User: The target is bacterial 2-amino-4-hydroxy-6-hydroxymethyldihydropteridine pyrophosphokinase: MLVHLGLGSNLGNRQAFLNQACSKLSAATLQNFRSSEIYESEPLLKMKQPNYFNQVVCGWTELTPLELLKKCQQIETQLGRVRKEHWGSRKIDLDILSYGKDIVDTERIKIPHPEMEKRSFVLLPLLELSPDWVHPKSGKSIQILWENWLKTNNEELPLVLNP

The starting nanobody, numbered sequentially along its chain, is: QVQLVESGGGLVQAGGSLRLSCAASGFTSDINRMAWYRQAPGKEREWVAAIRIFIGQTRYADSVKGRFTISRDNAKNTVYLQMNSLKPEDTAVYYCNVRAFPPGVPNQDYWGQGTQVTVSA

Computed backbone of the complex, before any changes:
Amino acid sequence: MLVHLGLGSNLGNRQAFLNQACSKLSAATLQNFRSSEIYESEPLLKMKQPNYFNQVVCGWTELTPLELLKKCQQIETQLGRVRKEHWGSRKIDLDILSYGKDIVDTERIKIPHPEMEKRSFVLLPLLELSPDWVHPKSGKSIQILWENWLKTNNEELPLVLNP
Amino acid sequence: QVQLVESGGGLVQAGGSLRLSCAASGFTSDINRMAWYRQAPGKEREWVAAIRIFIGQTRYADSVKGRFTISRDNAKNTVYLQMNSLKPEDTAVYYCNVRAFPPGVPNQDYWGQGTQVTVSA
Repeated sequence: MLVHLGLGSNLGNRQAFLNQACSKLSAATLQNFRSSEIYESEPLLKMKQPNYFNQVVCGWTELTPLELLKKCQQIETQLGRVRKEHWGSRKIDLDILSYGKDIVDTERIKIPHPEMEKRSFVLLPLLELSPDWVHPKSGKSIQILWENWLKTNNEELPLVLNP
Repeated sequence: QVQLVESGGGLVQAGGSLRLSCAASGFTSDINRMAWYRQAPGKEREWVAAIRIFIGQTRYADSVKGRFTISRDNAKNTVYLQMNSLKPEDTAVYYCNVRAFPPGVPNQDYWGQGTQVTVSA
């Protein structure tokens, strides 16, 4: 199953944590691994935190959605995730964005990620990585989701780290 | 077969202007980013400007901000570099760079052969 994950870090050596997460994912979890560029953005809700580095990755997995979630959580723990608040600073955060065209809505897991359409730091790298991606619930292309975000938001856009 | 063709280089007096073009062809995957780099004799190649194709975001090296403008033709895989207020230190070979995201393989960088820009005092 082709999956997309969102990666984020705003604590410590942010690029190193993203690179380590990518290495762990590509080595054992995702086949045909691909990654977007890294983008820098302000934290959610304008909290007083360091800016985030964000990246989207994709690859093929034989893991079920729940097994994939557990693997993402294991990687977060291995890299020393620190969670002081619901929206607090993080060494690394791995979110499942999509799992093929599946719609999963359980107490433990929601796929596609319910907030992805509101997050420029997800939409931009996803558009870059998979420009033909279509949201399985709404049927909207990633291009349309990005255009809609631009129409409804006046926030500063994430900036690519290495232009 | 992937091909990058730069054009528009030449000799110009300081304070003058040039417009470089880079036409990209032969790509089987979406082009993600187009950029200009330059290399002066005896120096390392340095980044000048970039454009992210899908979102239109542009970025510039500090040494060229306000003088150079990167743009693209929406109907073509062609990028331009408008260079105004040229200085002798802008003298270099200018290279087009394309980054593509092919399915199932690492992201790929492609380079053109370069076009000479010479700015005389």

Expert: Every structure and binding outcome here is predicted by computation rather than measured.

User: Does Arg33Asp with Phe101Trp improve predicted binding over the starting design?

Expert: No, predicted binding declines sharply, and the starting design remains the current lead. The binder's Arg33, in CDR1, hydrogen-bonds to the backbone of target Pro163, while its Phe101, in CDR3, rests against target Glu128 and Leu129. The mutant cannot be placed reliably, and either the charge reversal or the larger ring could be responsible.

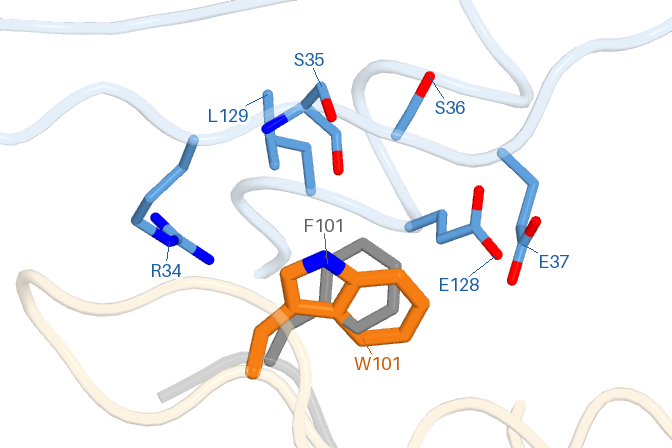
Phe101Trp is overlaid on the earlier pose near target Glu128 and Leu129, with the old side chain gray, the new one orange and target residues blue. Dashes in these pictures mark polar contacts in a single prediction; the description keeps to bonds found in a majority of the models.

User: What is the expected affinity change for Ala50Lys with Arg59Lys?

Expert: A large predicted decrease. In the binder's CDR2, Ala50 just grazes target Pro163, while Arg59 lies against that proline and hydrogen-bonds to the backbone of target Val160. No dependable complex emerges for the mutant. Crowding at position 50 and loss of arginine's flat guanidinium group are both possible causes.

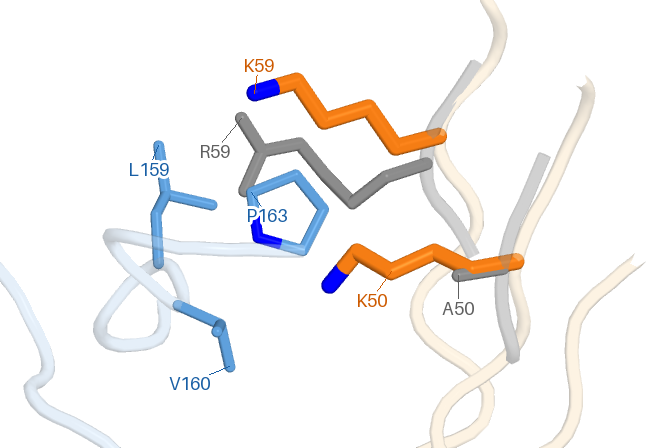
Arg59Lys and Ala50Lys are shown with target Leu159, Val160 and Pro163.

User: Does modelled binding survive Arg99Tyr with Val105Pro intact?

Expert: No, it is predicted to weaken greatly, leaving no trustworthy pose. In CDR3, the binder's Arg99 forms a salt bridge with target Glu37, and its Val105 only brushes target Arg34. Tyrosine cannot supply that charge, and proline may reshape the loop.

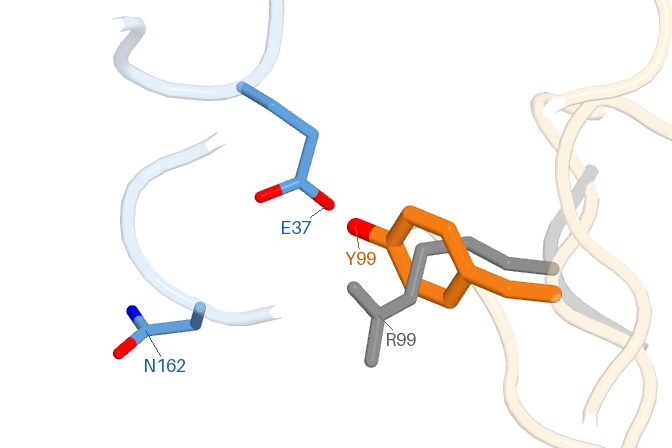
Arg99Tyr is shown with target Glu37 and Asn162.

User: Compared with the current lead, does Arg33Thr bind better?

Expert: No, predicted binding falls steeply. The binder's Arg33 reaches the backbone of Pro163, the last residue of the target chain, whereas the threonine mutant has no convincing placement. This single mutation suggests that arginine's length, charge or both matter here.

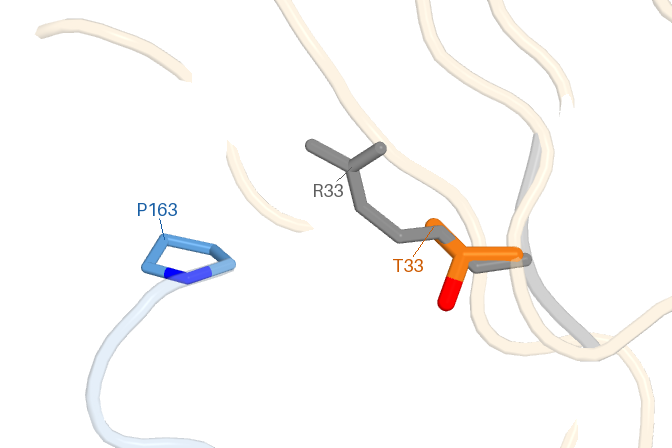
Arg33Thr is overlaid on the earlier pose beside target Pro163.

User: How is affinity expected to change with Arg52Lys, Phe54Tyr and Pro103Arg?

Expert: It is expected to drop a long way. In CDR2, the binder's Arg52 forms salt bridges with target Glu37 and Glu128, touches Val160 and hydrogen-bonds to the Asn162 backbone. Binder Phe54 sits against target Leu127 and Pro131, while binder Pro103, in CDR3, has no lasting contact. The mutant's pose is uncertain, and no single mutation can be blamed.

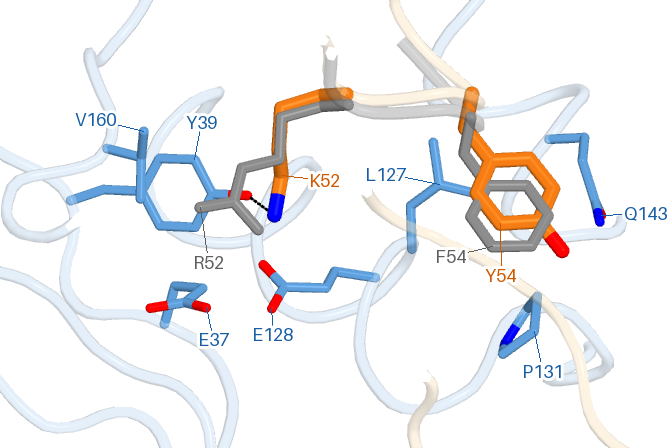
Arg52Lys and Phe54Tyr appear among target Glu37, Leu127, Glu128, Pro131 and Val160.

User: Does binding withstand Arg52Gly alone?

Expert: No, computed binding is far weaker, with no reliable docking. Glycine removes the entire side chain that reaches target Glu37, Glu128, Val160 and Asn162. That probably leaves a gap in the interface and may also loosen CDR2.

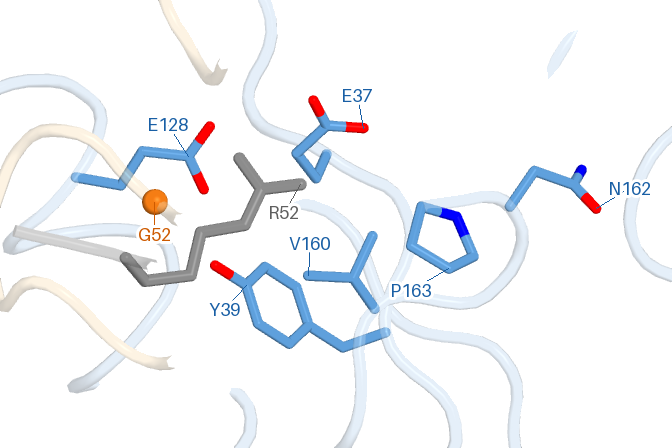
Arg52Gly is shown with target Glu37, Glu128, Val160 and Asn162.

User: Does Phe54Tyr with Phe101Ala improve on the current lead?

Expert: No, predicted binding is on a par, so neither mutation is kept. The binder's Tyr54 lies against target Leu127 and Pro131 just as phenylalanine does. Its Ala101 gives up the contacts with target Glu128 and Leu129, and its Arg52 loses the salt bridge to target Glu37. The phenyl ring at 101 therefore seems dispensable, at least alongside Tyr54.

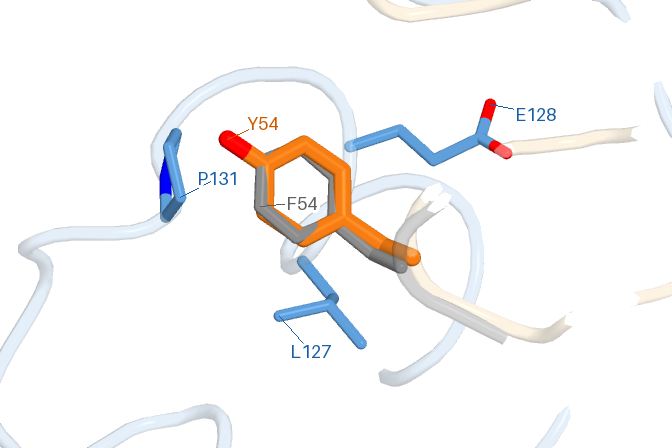
Phe54Tyr is shown with target Leu127, Glu128 and Pro131.

User: What affinity change is expected from Asn32His, Phe54Tyr and Phe101His?

Expert: A predicted increase, and this mutant becomes the current lead. In CDR1, the binder's Asn32 touches target Glu128 and hydrogen-bonds to its backbone; His32 drops that bond but lies against both Glu128 and Glu37. Binder His101 keeps the contacts with target Glu128 and Leu129 and adds a hydrogen bond to Glu128, while binder Tyr54 retains phenylalanine's partners.

Elsewhere, binder Arg99 settles against target Glu37, binder Asp30 is no longer near the like-charged target Asp132, and binder Arg52 loses its salt bridge to target Glu128. Histidine plausibly suits this acidic patch by offering a ring that can donate hydrogen bonds, though the gain belongs to the three mutations together.

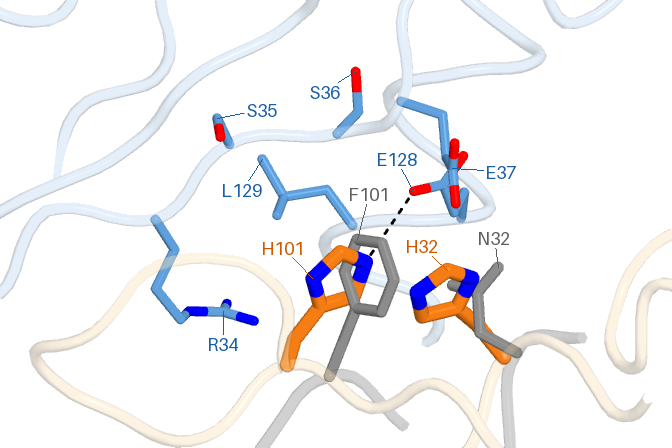
Phe101His and Asn32His are shown with target Glu37, Glu128 and Leu129.

User: Does binding come through Tyr54Phe, Ile55Leu and Gly104Pro intact?

Expert: No, modelled binding weakens severely, and no credible pose remains. The binder's Tyr54 and Ile55 cover a hydrophobic patch of target Leu124, Leu127 and Pro131, while its Gly104 skims target Asn32, Phe33 and Arg34. Phe54 is tolerated in the starting design, so suspicion falls on leucine's different branching or proline's constraint on CDR3.

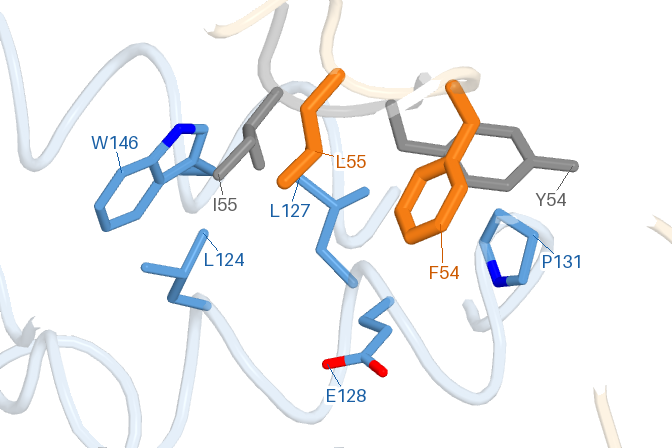
Tyr54Phe and Ile55Leu appear with target Leu124, Leu127 and Pro131.

User: Against the current lead, does Pro106Gly improve binding?

Expert: Yes, predicted binding improves, and the mutation is carried forward. The binder's Pro106, in CDR3, makes no consistent contact, and Gly106 only grazes target Ser35. So light a touch does not explain the gain, though a freer backbone might let the loop fit better.

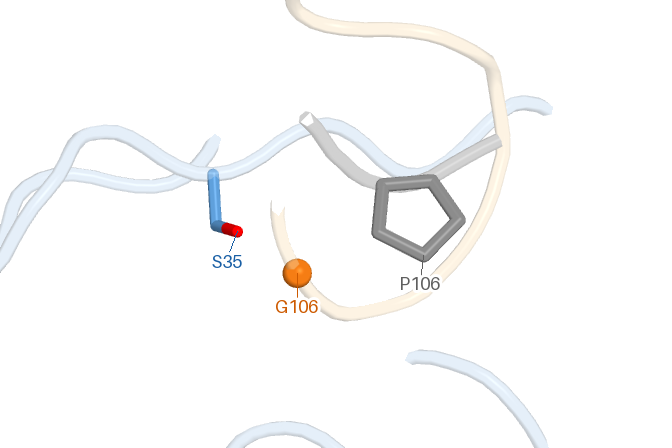
Pro106Gly is shown beside target Ser35.

User: What is the expected affinity change for Ile55Val?

Expert: A predicted decrease, so isoleucine stays. The binder's Ile55 nestles against target Leu124 and Leu127, whereas Val55 meets Leu124 and Trp146. Binder Arg52 also gains contact with target Glu37. Valine is one carbon smaller and probably fills the hydrophobic patch less well.

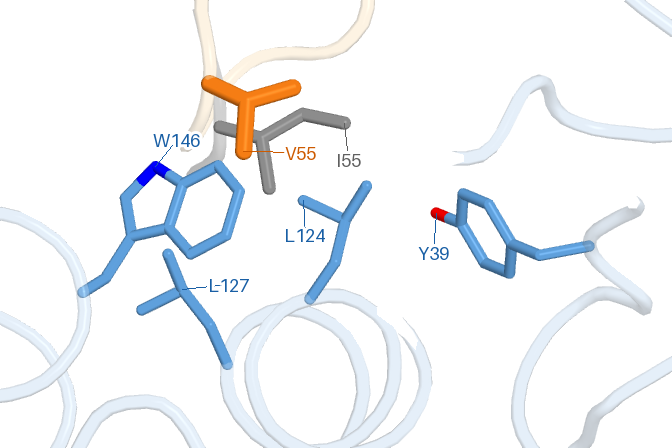
Ile55Val is shown with target Tyr39, Leu124, Leu127 and Trp146.

User: Does binding hold up under His32Asn with Arg99Asn?

Expert: No, it is predicted to be much weaker, and the mutant has no dependable placement. In the current lead, binder His32 touches target Glu37 and Glu128, and binder Arg99 lies against Glu37 and forms a salt bridge with it. Since the starting design docks with asparagine at 32, losing Arg99 is the likelier cause.

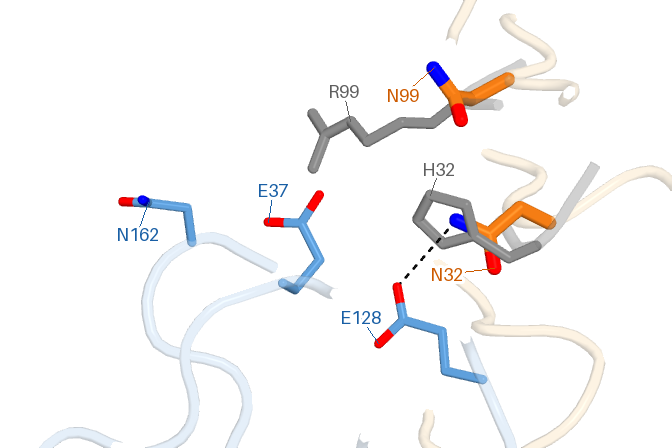
His32Asn and Arg99Asn appear with target Glu37, Glu128 and Asn162.

User: Does Gly104Asn with Asn107Lys bind better than the current lead?

Expert: No, computed binding declines sharply. The binder's Gly104 makes a backbone-to-backbone hydrogen bond with target Phe33, while Asn104 has no stable contact. Binder Asn107 only brushes target Ser35, Ser36 and Glu37, whereas Lys107 hydrogen-bonds to the Ser36 backbone and forms a salt bridge with Glu37.

Meanwhile, binder Arg52 switches its salt bridge from target Glu37 to Glu128, and binder His101 loses both its hydrogen bond and its packing with Glu128. The new interactions apparently fail to repay these losses.

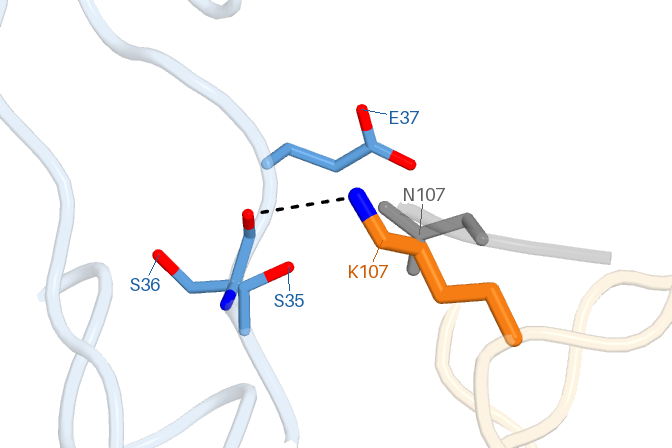
Asn107Lys is shown with target Ser35, Ser36 and Glu37.

User: What is Arg52His expected to do to affinity?

Expert: Predicted affinity rises, making this the current lead. The binder's Arg52 pairs with target Glu37, touches Val160 and hydrogen-bonds to the backbones of Asn162 and Pro163. Binder His52 instead rests against target Val160 and Pro163. Binder Arg99 now bonds to the target's Asn162 backbone, and binder Ile55 and His101 gain contacts with target Glu128 and Arg34, respectively. Taken with the glycine result, this suggests that position 52 needs to fill its space but does not need a salt bridge.

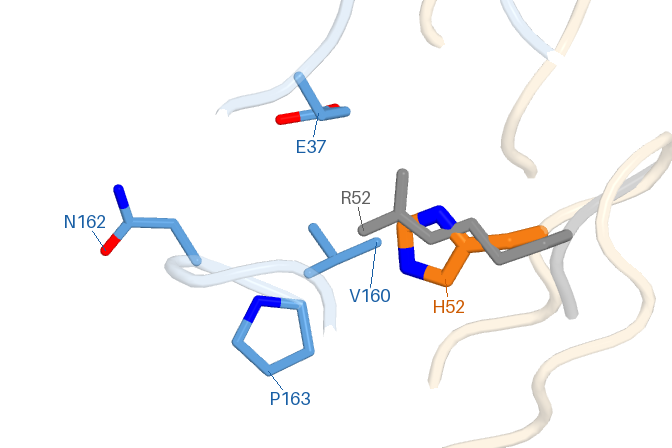
Arg52His is shown with target Glu37, Val160, Asn162 and Pro163.

User: Does binding survive Pro102Arg with Gln108Ala intact?

Expert: Yes, and it is predicted to improve, so both CDR3 mutations are kept. Binder residue 102 only skims target Phe33 and Arg34 in either form, and residue 108 has no persistent contact before or after.

The changes lie elsewhere. Binder Pro103 gains contact with target Arg34, and binder Gly106 adds a backbone hydrogen bond to target Ser35, while binder His101 loses its bond to that backbone. Binder Tyr54 trades target Leu127 for Glu128. The benefit may come from repositioning the loop, with neither mutation isolated as the cause.

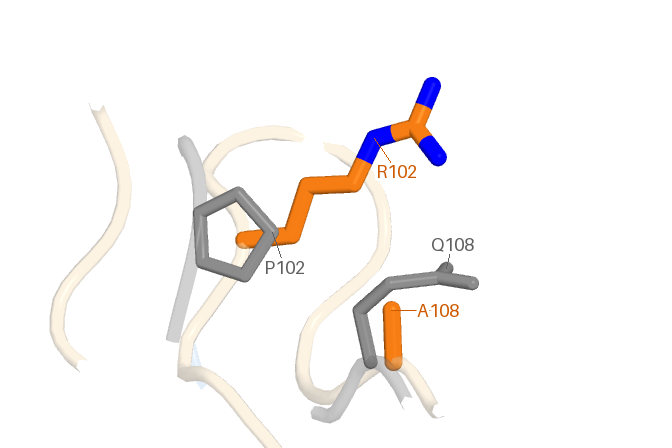
Pro102Arg and Gln108Ala are shown with no target residue near enough to draw.

User: Compared with the current lead, does Arg99Ser improve binding?

Expert: No, predicted binding drops drastically, and the current lead stands. The binder's Arg99 lies along target Glu37, forms a salt bridge with it and hydrogen-bonds to the Asn162 backbone. The serine mutant cannot be docked with confidence, probably because serine lacks both the reach and the charge, in keeping with the losses in the tyrosine and asparagine mutants.

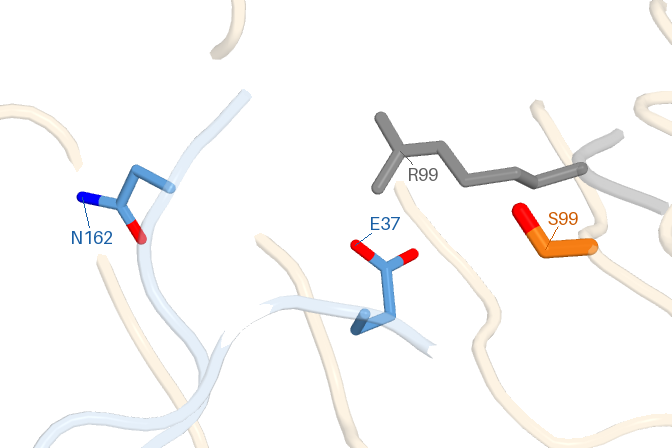
Arg99Ser is shown with target Glu37 and Asn162.

User: Which design is best overall?

Expert: The one carrying Asn32His, Arg52His, Phe54Tyr, Phe101His, Pro102Arg, Pro106Gly and Gln108Ala. It has a confidently modelled interface and is predicted to bind far better than the starting design. Its sequence is: QVQLVESGGGLVQAGGSLRLSCAASGFTSDIHRMAWYRQAPGKEREWVAAIHIYIGQTRYADSVKGRFTISRDNAKNTVYLQMNSLKPEDTAVYYCNVRAHRPGVGNADYWGQGTQVTVSA

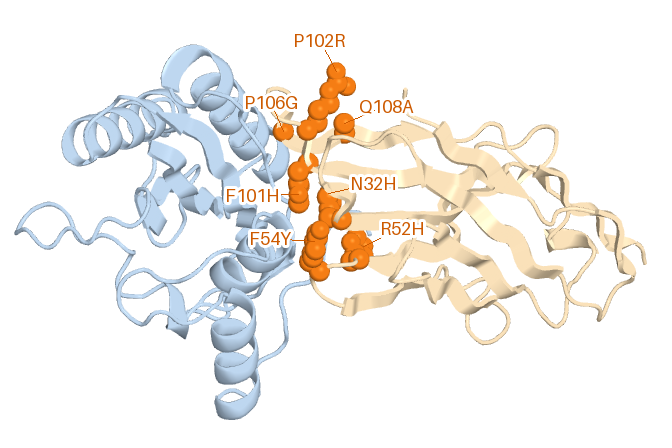
The whole final complex shows the target in pale blue, the binder in pale orange and the side chains that differ from the start as orange spheres.

User: What does this target want from a binder?

Expert: The predictions favor long, positive side chains at two binder positions: Arg99 for target Glu37 and the Asn162 backbone, and Arg33 for the target's Pro163 backbone. Binder Trp47, His52 and Arg59 also gather around that proline, with a compact ring preferred to arginine at 52. At the hydrophobic patch, they favor binder Ile55 against target Leu124 and Leu127, with an aromatic ring at 54 over target Pro131. Binder histidines at 32 and 101, introduced together with Tyr54, appear to suit the acidic surface around target Glu128. In CDR3, the favored design uses Gly104 and Gly106 to pair its backbone with target Phe33 and Ser35.

The predictions argue against replacing binder Arg33 or Arg99, emptying position 52 or shortening Ile55. Replacing Gly104 also looks risky, although that evidence comes only from combined mutations, and a new salt bridge does not appear worth disrupting the existing hydrogen bonds.